Student: The target is a hemerythrin-like, metal-binding protein, and the binder is a nanobody directed at a site on its helices.

Target: MAFLKWSESLSVHVTEIDEQHQKLIQLINTLHDAMLEKKGKEVLGKILDELAAYTVYHFSTEEKYMEQCGYPGLAFHKKEHDTFVGKVESLIQDYQANKLGITIELMTFLKDWVSNHIQITDKKYSDTFNKNGII

Starting nanobody: EVQLVESGGGVVQPGGSLRLSCAASGFTFDIVTAYWYRQAAGIERELIARIIGDRFIYYVDSVKGRFTISRDNSENTMYLQMNSLRAEDTGLYYCAARIYASITGEREEYWGQGTLVTVSS

The two are predicted to dock like this:
């Protein structure tokens, strides 16, 4: 069973964003599985870099649409994004410095944060996006 | 069309400084993964610095503390500030970027032609 599973309850009713959320989930699951299989530092580091790169790309897509739509929650939403990016940045720095490994506690944080952010914070923009033709 | 053009290479004495520039067209640096690589004669290219967005910065140990990667979004240019240069820093320096081309999540990789840095006494 996948560590984080896509389901219809995670849909934000925007096709492009749902696809990006599924890719983000896939990257989280790939990192988790590689951790369980005890893959080496280079393999785990590469997956972490891909997760970070995709997160930046995905958040910029959402923030672009929020700005285009005049979404009143942009500032609050972006603050959640910035907080998560800061946590991921700290993780990558510590990992690169050999100060920590990839742990189940970390994987649980990533899973729970992403799941909550999509279900609670992202869903708030659905109606605004749809009204502006972003489907 | 996506293009990357490096500049700023040259001849410098040990202990000196250079700033390399990588000007981009066809995309913006603020949402991509961008890289500096170097290639000494007879050796495979090595990653020396990488930036994802504006926050996730990596340096190879041999340049950490001496080189600084940065970018200027208003000029769509990435920089590599190189201080305390050593003879072993001599080589051809490339910028590269990996860009998401579509919603499928596939990345495309683009390279500049390189700029030569020579550190000699």
């Amino acid at each position: 069973m996948a560590f984080l599973k896509w389901s219809e309850s995670l849909s934000v009713h925007v096709t492009e964003i749902d696809e990006q959320h599924q890719k983000l989930i896939q990257l989280i699951n790939t990192l988790h599985d590689a951790m369980l299989e005890k893959k080496g530092k280079e393999v785990l580091g590469k997956i972490l870099d891909e997760l970070a790169a995709y997160t930046v790309y995905h958040f910029s897509t959402e923030e672009k649409y929020m700005e285009q739509c005049g979404y009143p929650g942009l500032a609050f939403h972006k603050k959640e994004h910035d907080t998560f990016v800061g946590k991921v940045e700290s993780l990558i720095q510590d990992y690169q410095a050999n100060k920590l490994g990839i742990t189940i506690e970390l994987m649980t944080f990533l899973k729970d944060w992403v799941s909550n952010h999509i279900q609670i914070t992202d869903k708030k923009y659905s109606d605004t996006f749809n009204k502006n033709g972003i489907i | 069309e996506v293009q990357l053009v490096e500049s700023g290479g040259g001849v410098v004495q040990p202990g000196g400084s250079l700033r390399l520039s990588c000007a981009a067209s066809g995309f913006t640096f603020d949402i991509v993964t961008a890289y500096w690589y170097r290639q000494a004669a007879g050796i495979e290219r090595e990653l020396i610095a990488r930036i994802i967005g504006d926050r996730f910065i990596y340096y190879v140990d041999s340049v950490k503390g001496r080189f600084t990667i940065s970018r200027d979004n208003s000029e769509n240019t990435m920089y590599l500030q190189m201080n305390s240069l050593r003879a072993e820093d001599t080589g051809l320096y490339y910028c590269a970027a990996r860009i998401y081309a579509s919603i499928t999540g596939e990345r495309e990789e683009y390279w500049g032609q390189g700029t030569l840095v020579t550190v000699s006494s």

What is the site like?

Tutor: It mixes nonpolar and aromatic target residues, such as A52, A53, Y54, Y57 and V85, with acidic ones, such as D49, E50 and E89. Numbering runs sequentially along each chain, without an antibody scheme. Every structure and outcome here comes from a computer prediction, and nothing is measured in a lab.

Student: What does T33W+Y100H do in the first round?

Tutor: It ranks far lower than the start. In the starting binder, T33 in CDR1 grazes target A53, while Y100 in CDR3 hydrogen-bonds to target E50 and lies against Y54 and Y57. The variant cannot be placed reliably. Tryptophan may crowd the helix, or histidine may cover the tyrosines poorly, but the effects cannot be separated.

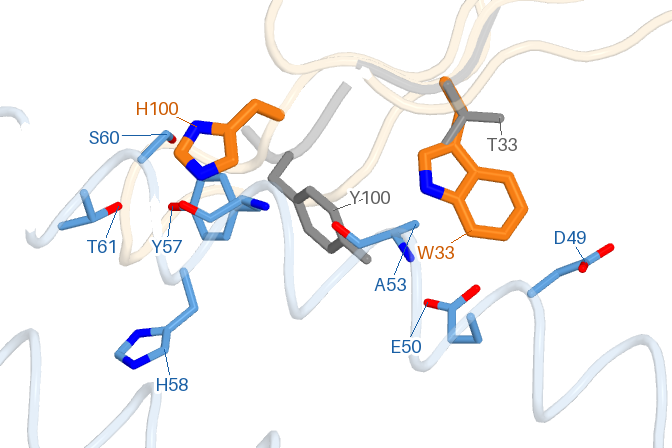
T33W+Y100H is laid onto the earlier pose near target E50, A53 and Y57, with old side chains gray, new ones orange and target residues blue. These views use one predicted model apiece and draw its polar contacts as dashes; the text follows the consensus of the predictions, so the two can differ.

Student: And R55E, in CDR2?

Tutor: Predicted affinity decreases sharply. Binder R55 rests on target V85 and forms a salt bridge with E89. With glutamate, no dependable pose emerges, plausibly because attraction becomes repulsion. The start remains the incumbent, our best design so far.

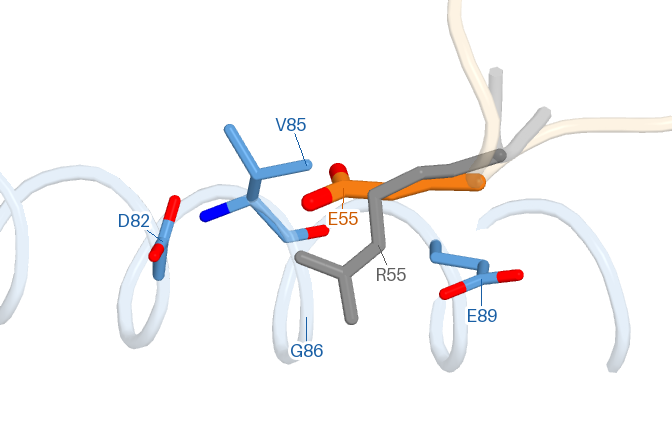
R55E is overlaid on the earlier pose beside target D82, V85 and E89.

Student: How about A34V+F56I?

Tutor: This pair outperforms the start in silico and becomes the incumbent. Binder position 34, in CDR1, has no consistent target contact before or after. In CDR2, F56 spreads across target A52, V56, V85, V88, E89 and I92, whereas isoleucine meets V85 and E89. The smaller footprint does not explain the gain, and neither mutation can be credited alone.

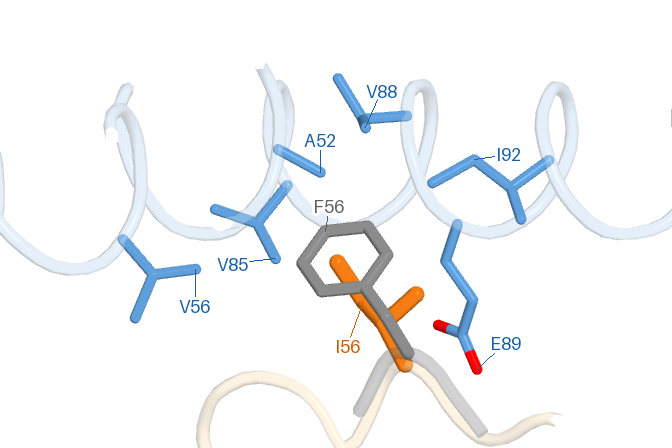
F56I is shown with target A52, V56, V85, V88, E89 and I92.

Student: What does Y100I do to that incumbent?

Tutor: It makes a poorer predicted binder. Isoleucine keeps contact with target Y54 but loses A53, Y57 and the hydrogen bond to E50. The pose shifts, and binder R55 trades its salt bridge with target E89 for one with D82, meeting V56 and approaching the like-charged K78. The tyrosine probably helps set the nanobody's orientation.

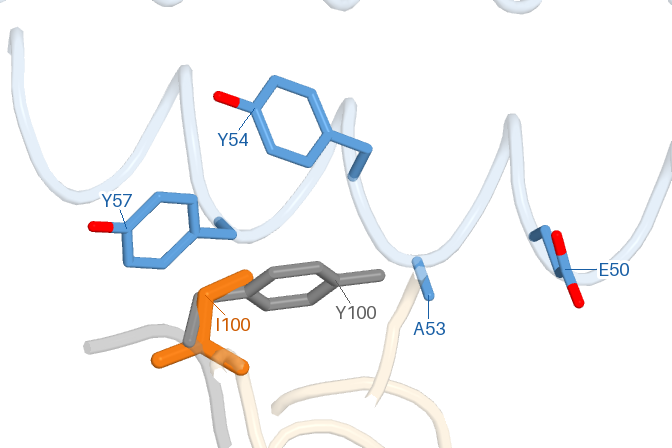
Y100I is shown with target E50, A53, Y54 and Y57.

Student: What about I52A, in CDR2?

Tutor: It underperforms badly in silico. Binder I52 sits against target A52, A53 and V56, and with alanine there is no trustworthy pose. A methyl group is probably too short to cover this nonpolar patch.

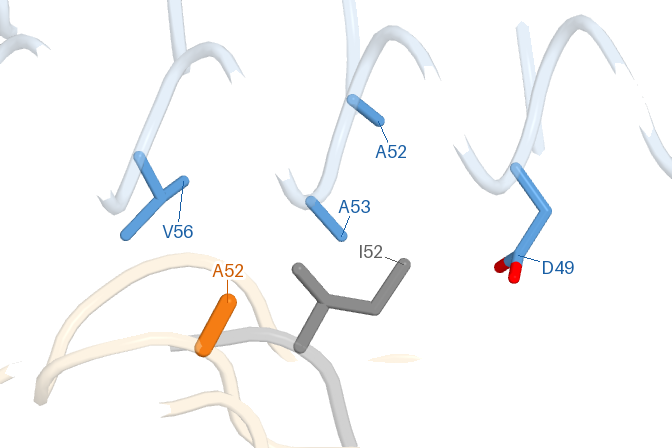
Binder mutation I52A is shown near target D49, A52, A53 and V56.

Student: And I56M?

Tutor: It ranks lower, so isoleucine stays. Methionine retains target E89, gives up V85 and reaches A52 and V88, as phenylalanine does. A compact, branched side chain may suit this spot better than a long, flexible one.

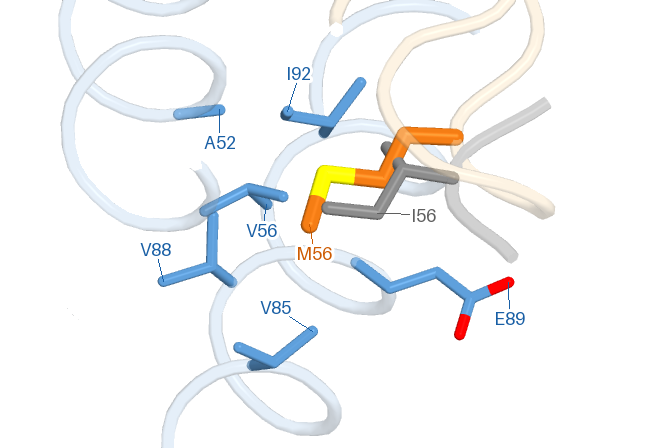
I56M is shown among target A52, V85, V88 and E89.

Student: How does T33I fare?

Tutor: It is expected to hurt. Isoleucine presses against target D49 and A53, where threonine only brushes A53, but binder Y100 loses its contact with target A53 and its hydrogen bond to E50. Extra bulk may disturb the tyrosine, which would also fit the round containing T33W.

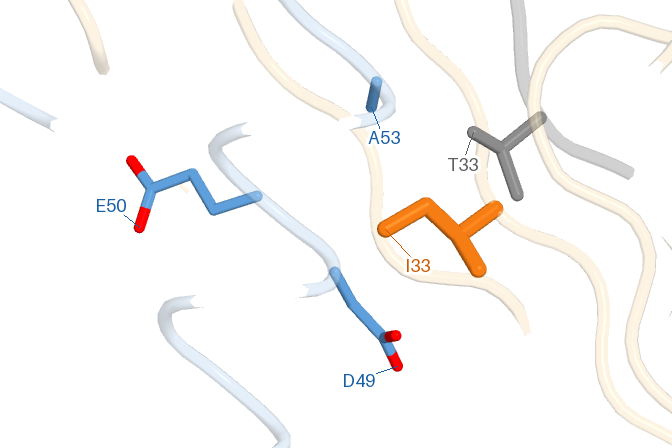
T33I is shown beside target D49, E50 and A53.

Student: What happens with I103Y, in CDR3?

Tutor: Predicted affinity increases, and the mutation joins A34V+F56I in the incumbent. Just before this change, binder I103 has no lasting target contact, while tyrosine lightly touches target E16 and E19. Its longer reach and polar tip may suit that acidic patch, though such faint contacts are a thin explanation.

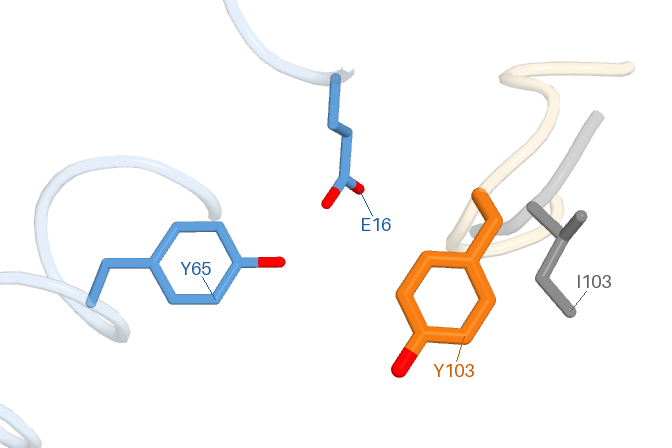
I103Y is shown with target E16 and Y65.

Student: And Y58H+Y100W?

Tutor: That is a far poorer predicted binder. In the incumbent, Y58 in CDR2 leans on target Q96, and binder Y100 engages target E50, A53, Y54 and Y57. The variant's placement is uncertain. Tryptophan is larger and lacks the hydroxyl, but either mutation could be responsible.

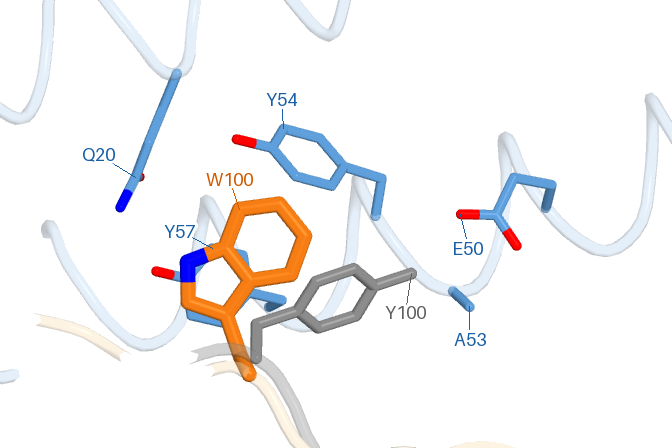
Y100W is laid onto the earlier pose near target E50, A53, Y54 and Y57.

Student: What does Y100I do now that the binder carries Y103?

Tutor: It ranks far below the incumbent. This time no convincing pose replaces the one in which binder Y100 bonds to target E50 and nestles against A53, Y54 and Y57. Nonpolar bulk apparently cannot stand in for a flat ring with a hydroxyl.

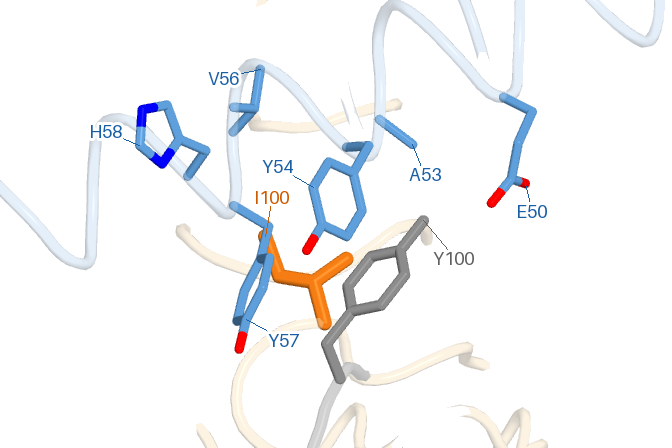
Y100I is overlaid on the earlier pose beside target E50, Y54 and Y57.

Student: What about D54S, in CDR2?

Tutor: Predicted affinity is essentially unchanged, and the incumbent stays. Neither aspartate nor serine holds a contact with the target, which may be why losing the charge matters little.

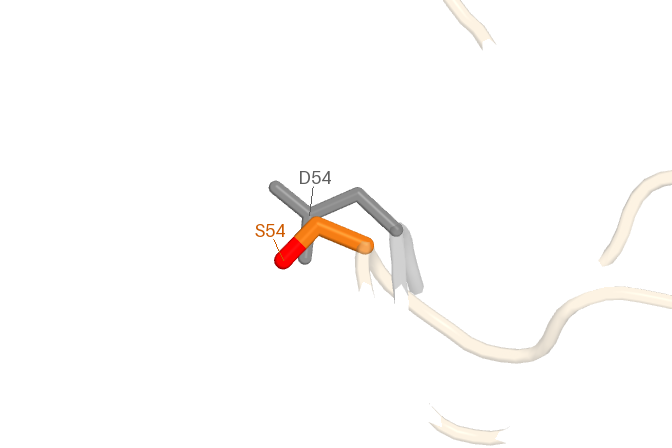
D54S is shown with no target residue near enough to draw.

Student: And R98M, in CDR3?

Tutor: It outperforms the incumbent in silico and is carried forward. Binder R98 forms a salt bridge with target E50, whereas methionine just skims A53. Meanwhile, binder Y103 gains a backbone hydrogen bond to target Y54. Perhaps the neutral side chain lets the loop settle better. A salt bridge does not always repay the cost of pulling charges out of water.

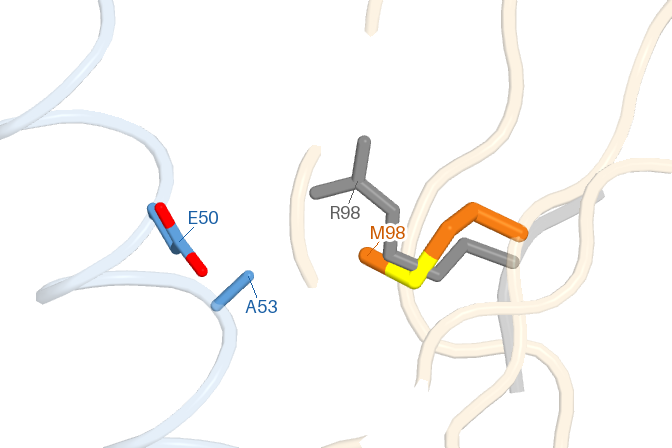
R98M is shown next to target E50 and A53.

Student: How does D30N, in CDR1, compare?

Tutor: It ranks about level and is not adopted. Binder D30 forms a salt bridge with target K64, while asparagine finds no regular partner, so that bridge seems to contribute little.

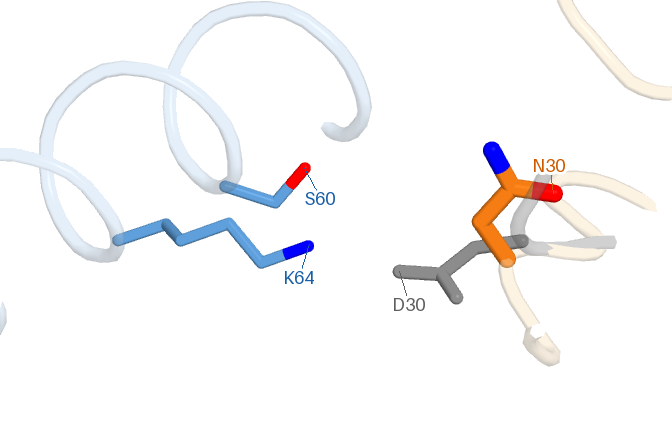
D30N is shown near target S60 and K64.

Student: What comes of Y58K+Y100I?

Tutor: Predicted affinity decreases greatly, and the nanobody sits differently. Binder position 58 leaves target Q96 to contact I92 and hydrogen-bond to Q93. Binder position 100 leaves target A53, Y54 and Y57 for L27, I47 and E50, with a backbone hydrogen bond to K23. Y100I already ranks lower alone, so the lysine's share is unclear.

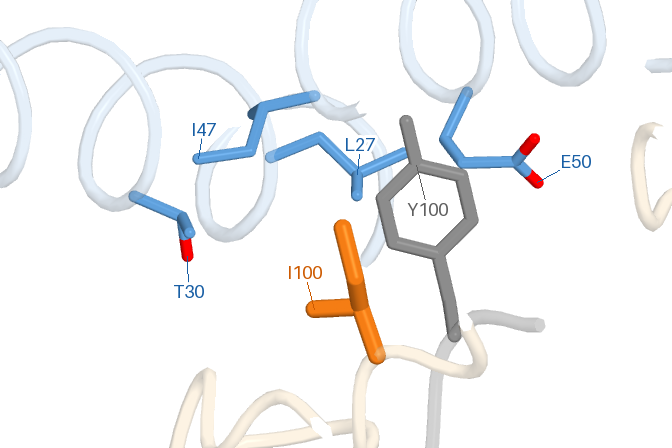
Y100I is shown with the old binder laid onto the new pose, near target L27, I47 and E50.

Student: And I52V+G105W?

Tutor: The pair is expected to hurt severely. Binder I52 covers target D49, A52 and A53, while G105 in CDR3 makes glancing contact with target K23 and Y54. The variant yields no reliable pose. Valine may leave a gap, or tryptophan may clash or distort the loop, and this round cannot tell which.

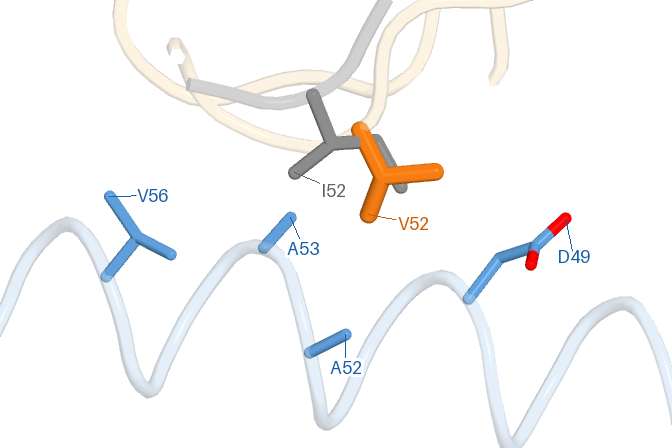
I52V is shown with target D49, A52, A53 and V56.

Student: Which design comes out best overall?

Tutor: The one carrying A34V+F56I+R98M+I103Y, which ranks far higher than the start and has a confidently predicted interface.

Its sequence: EVQLVESGGGVVQPGGSLRLSCAASGFTFDIVTVYWYRQAAGIERELIARIIGDRIIYYVDSVKGRFTISRDNSENTMYLQMNSLRAEDTGLYYCAAMIYASYTGEREEYWGQGTLVTVSS

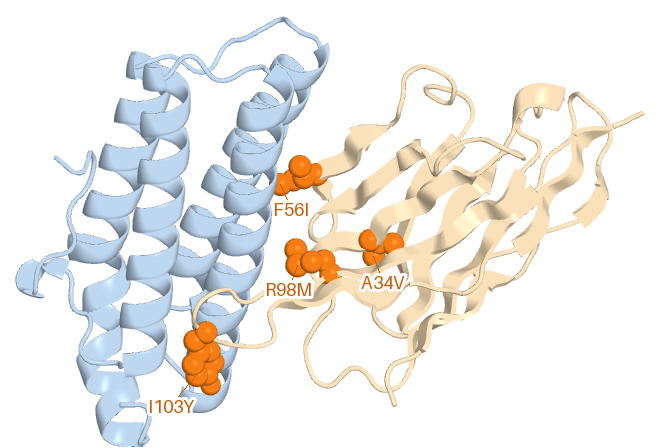
The whole final complex has the target pale blue, the binder pale orange and the side chains that differ from the start as orange spheres.

Student: So what does this target want from a binder?

Tutor: The predictions favor tyrosine at binder position 100 against target A53, Y54 and Y57, isoleucine at binder 52 over target A52 and A53, and arginine at binder 55 paired with target E89. Around these, they prefer isoleucine to methionine at binder 56, methionine to arginine at 98, and tyrosine to isoleucine at 103. Binder V32, R50 and Y58 also meet the target, though no single mutation tests them, while the charges on binder D30 and D54 each seem dispensable.

They argue against replacing binder Y100, cutting I52 down to alanine, reversing the charge of R55 or adding bulk at T33.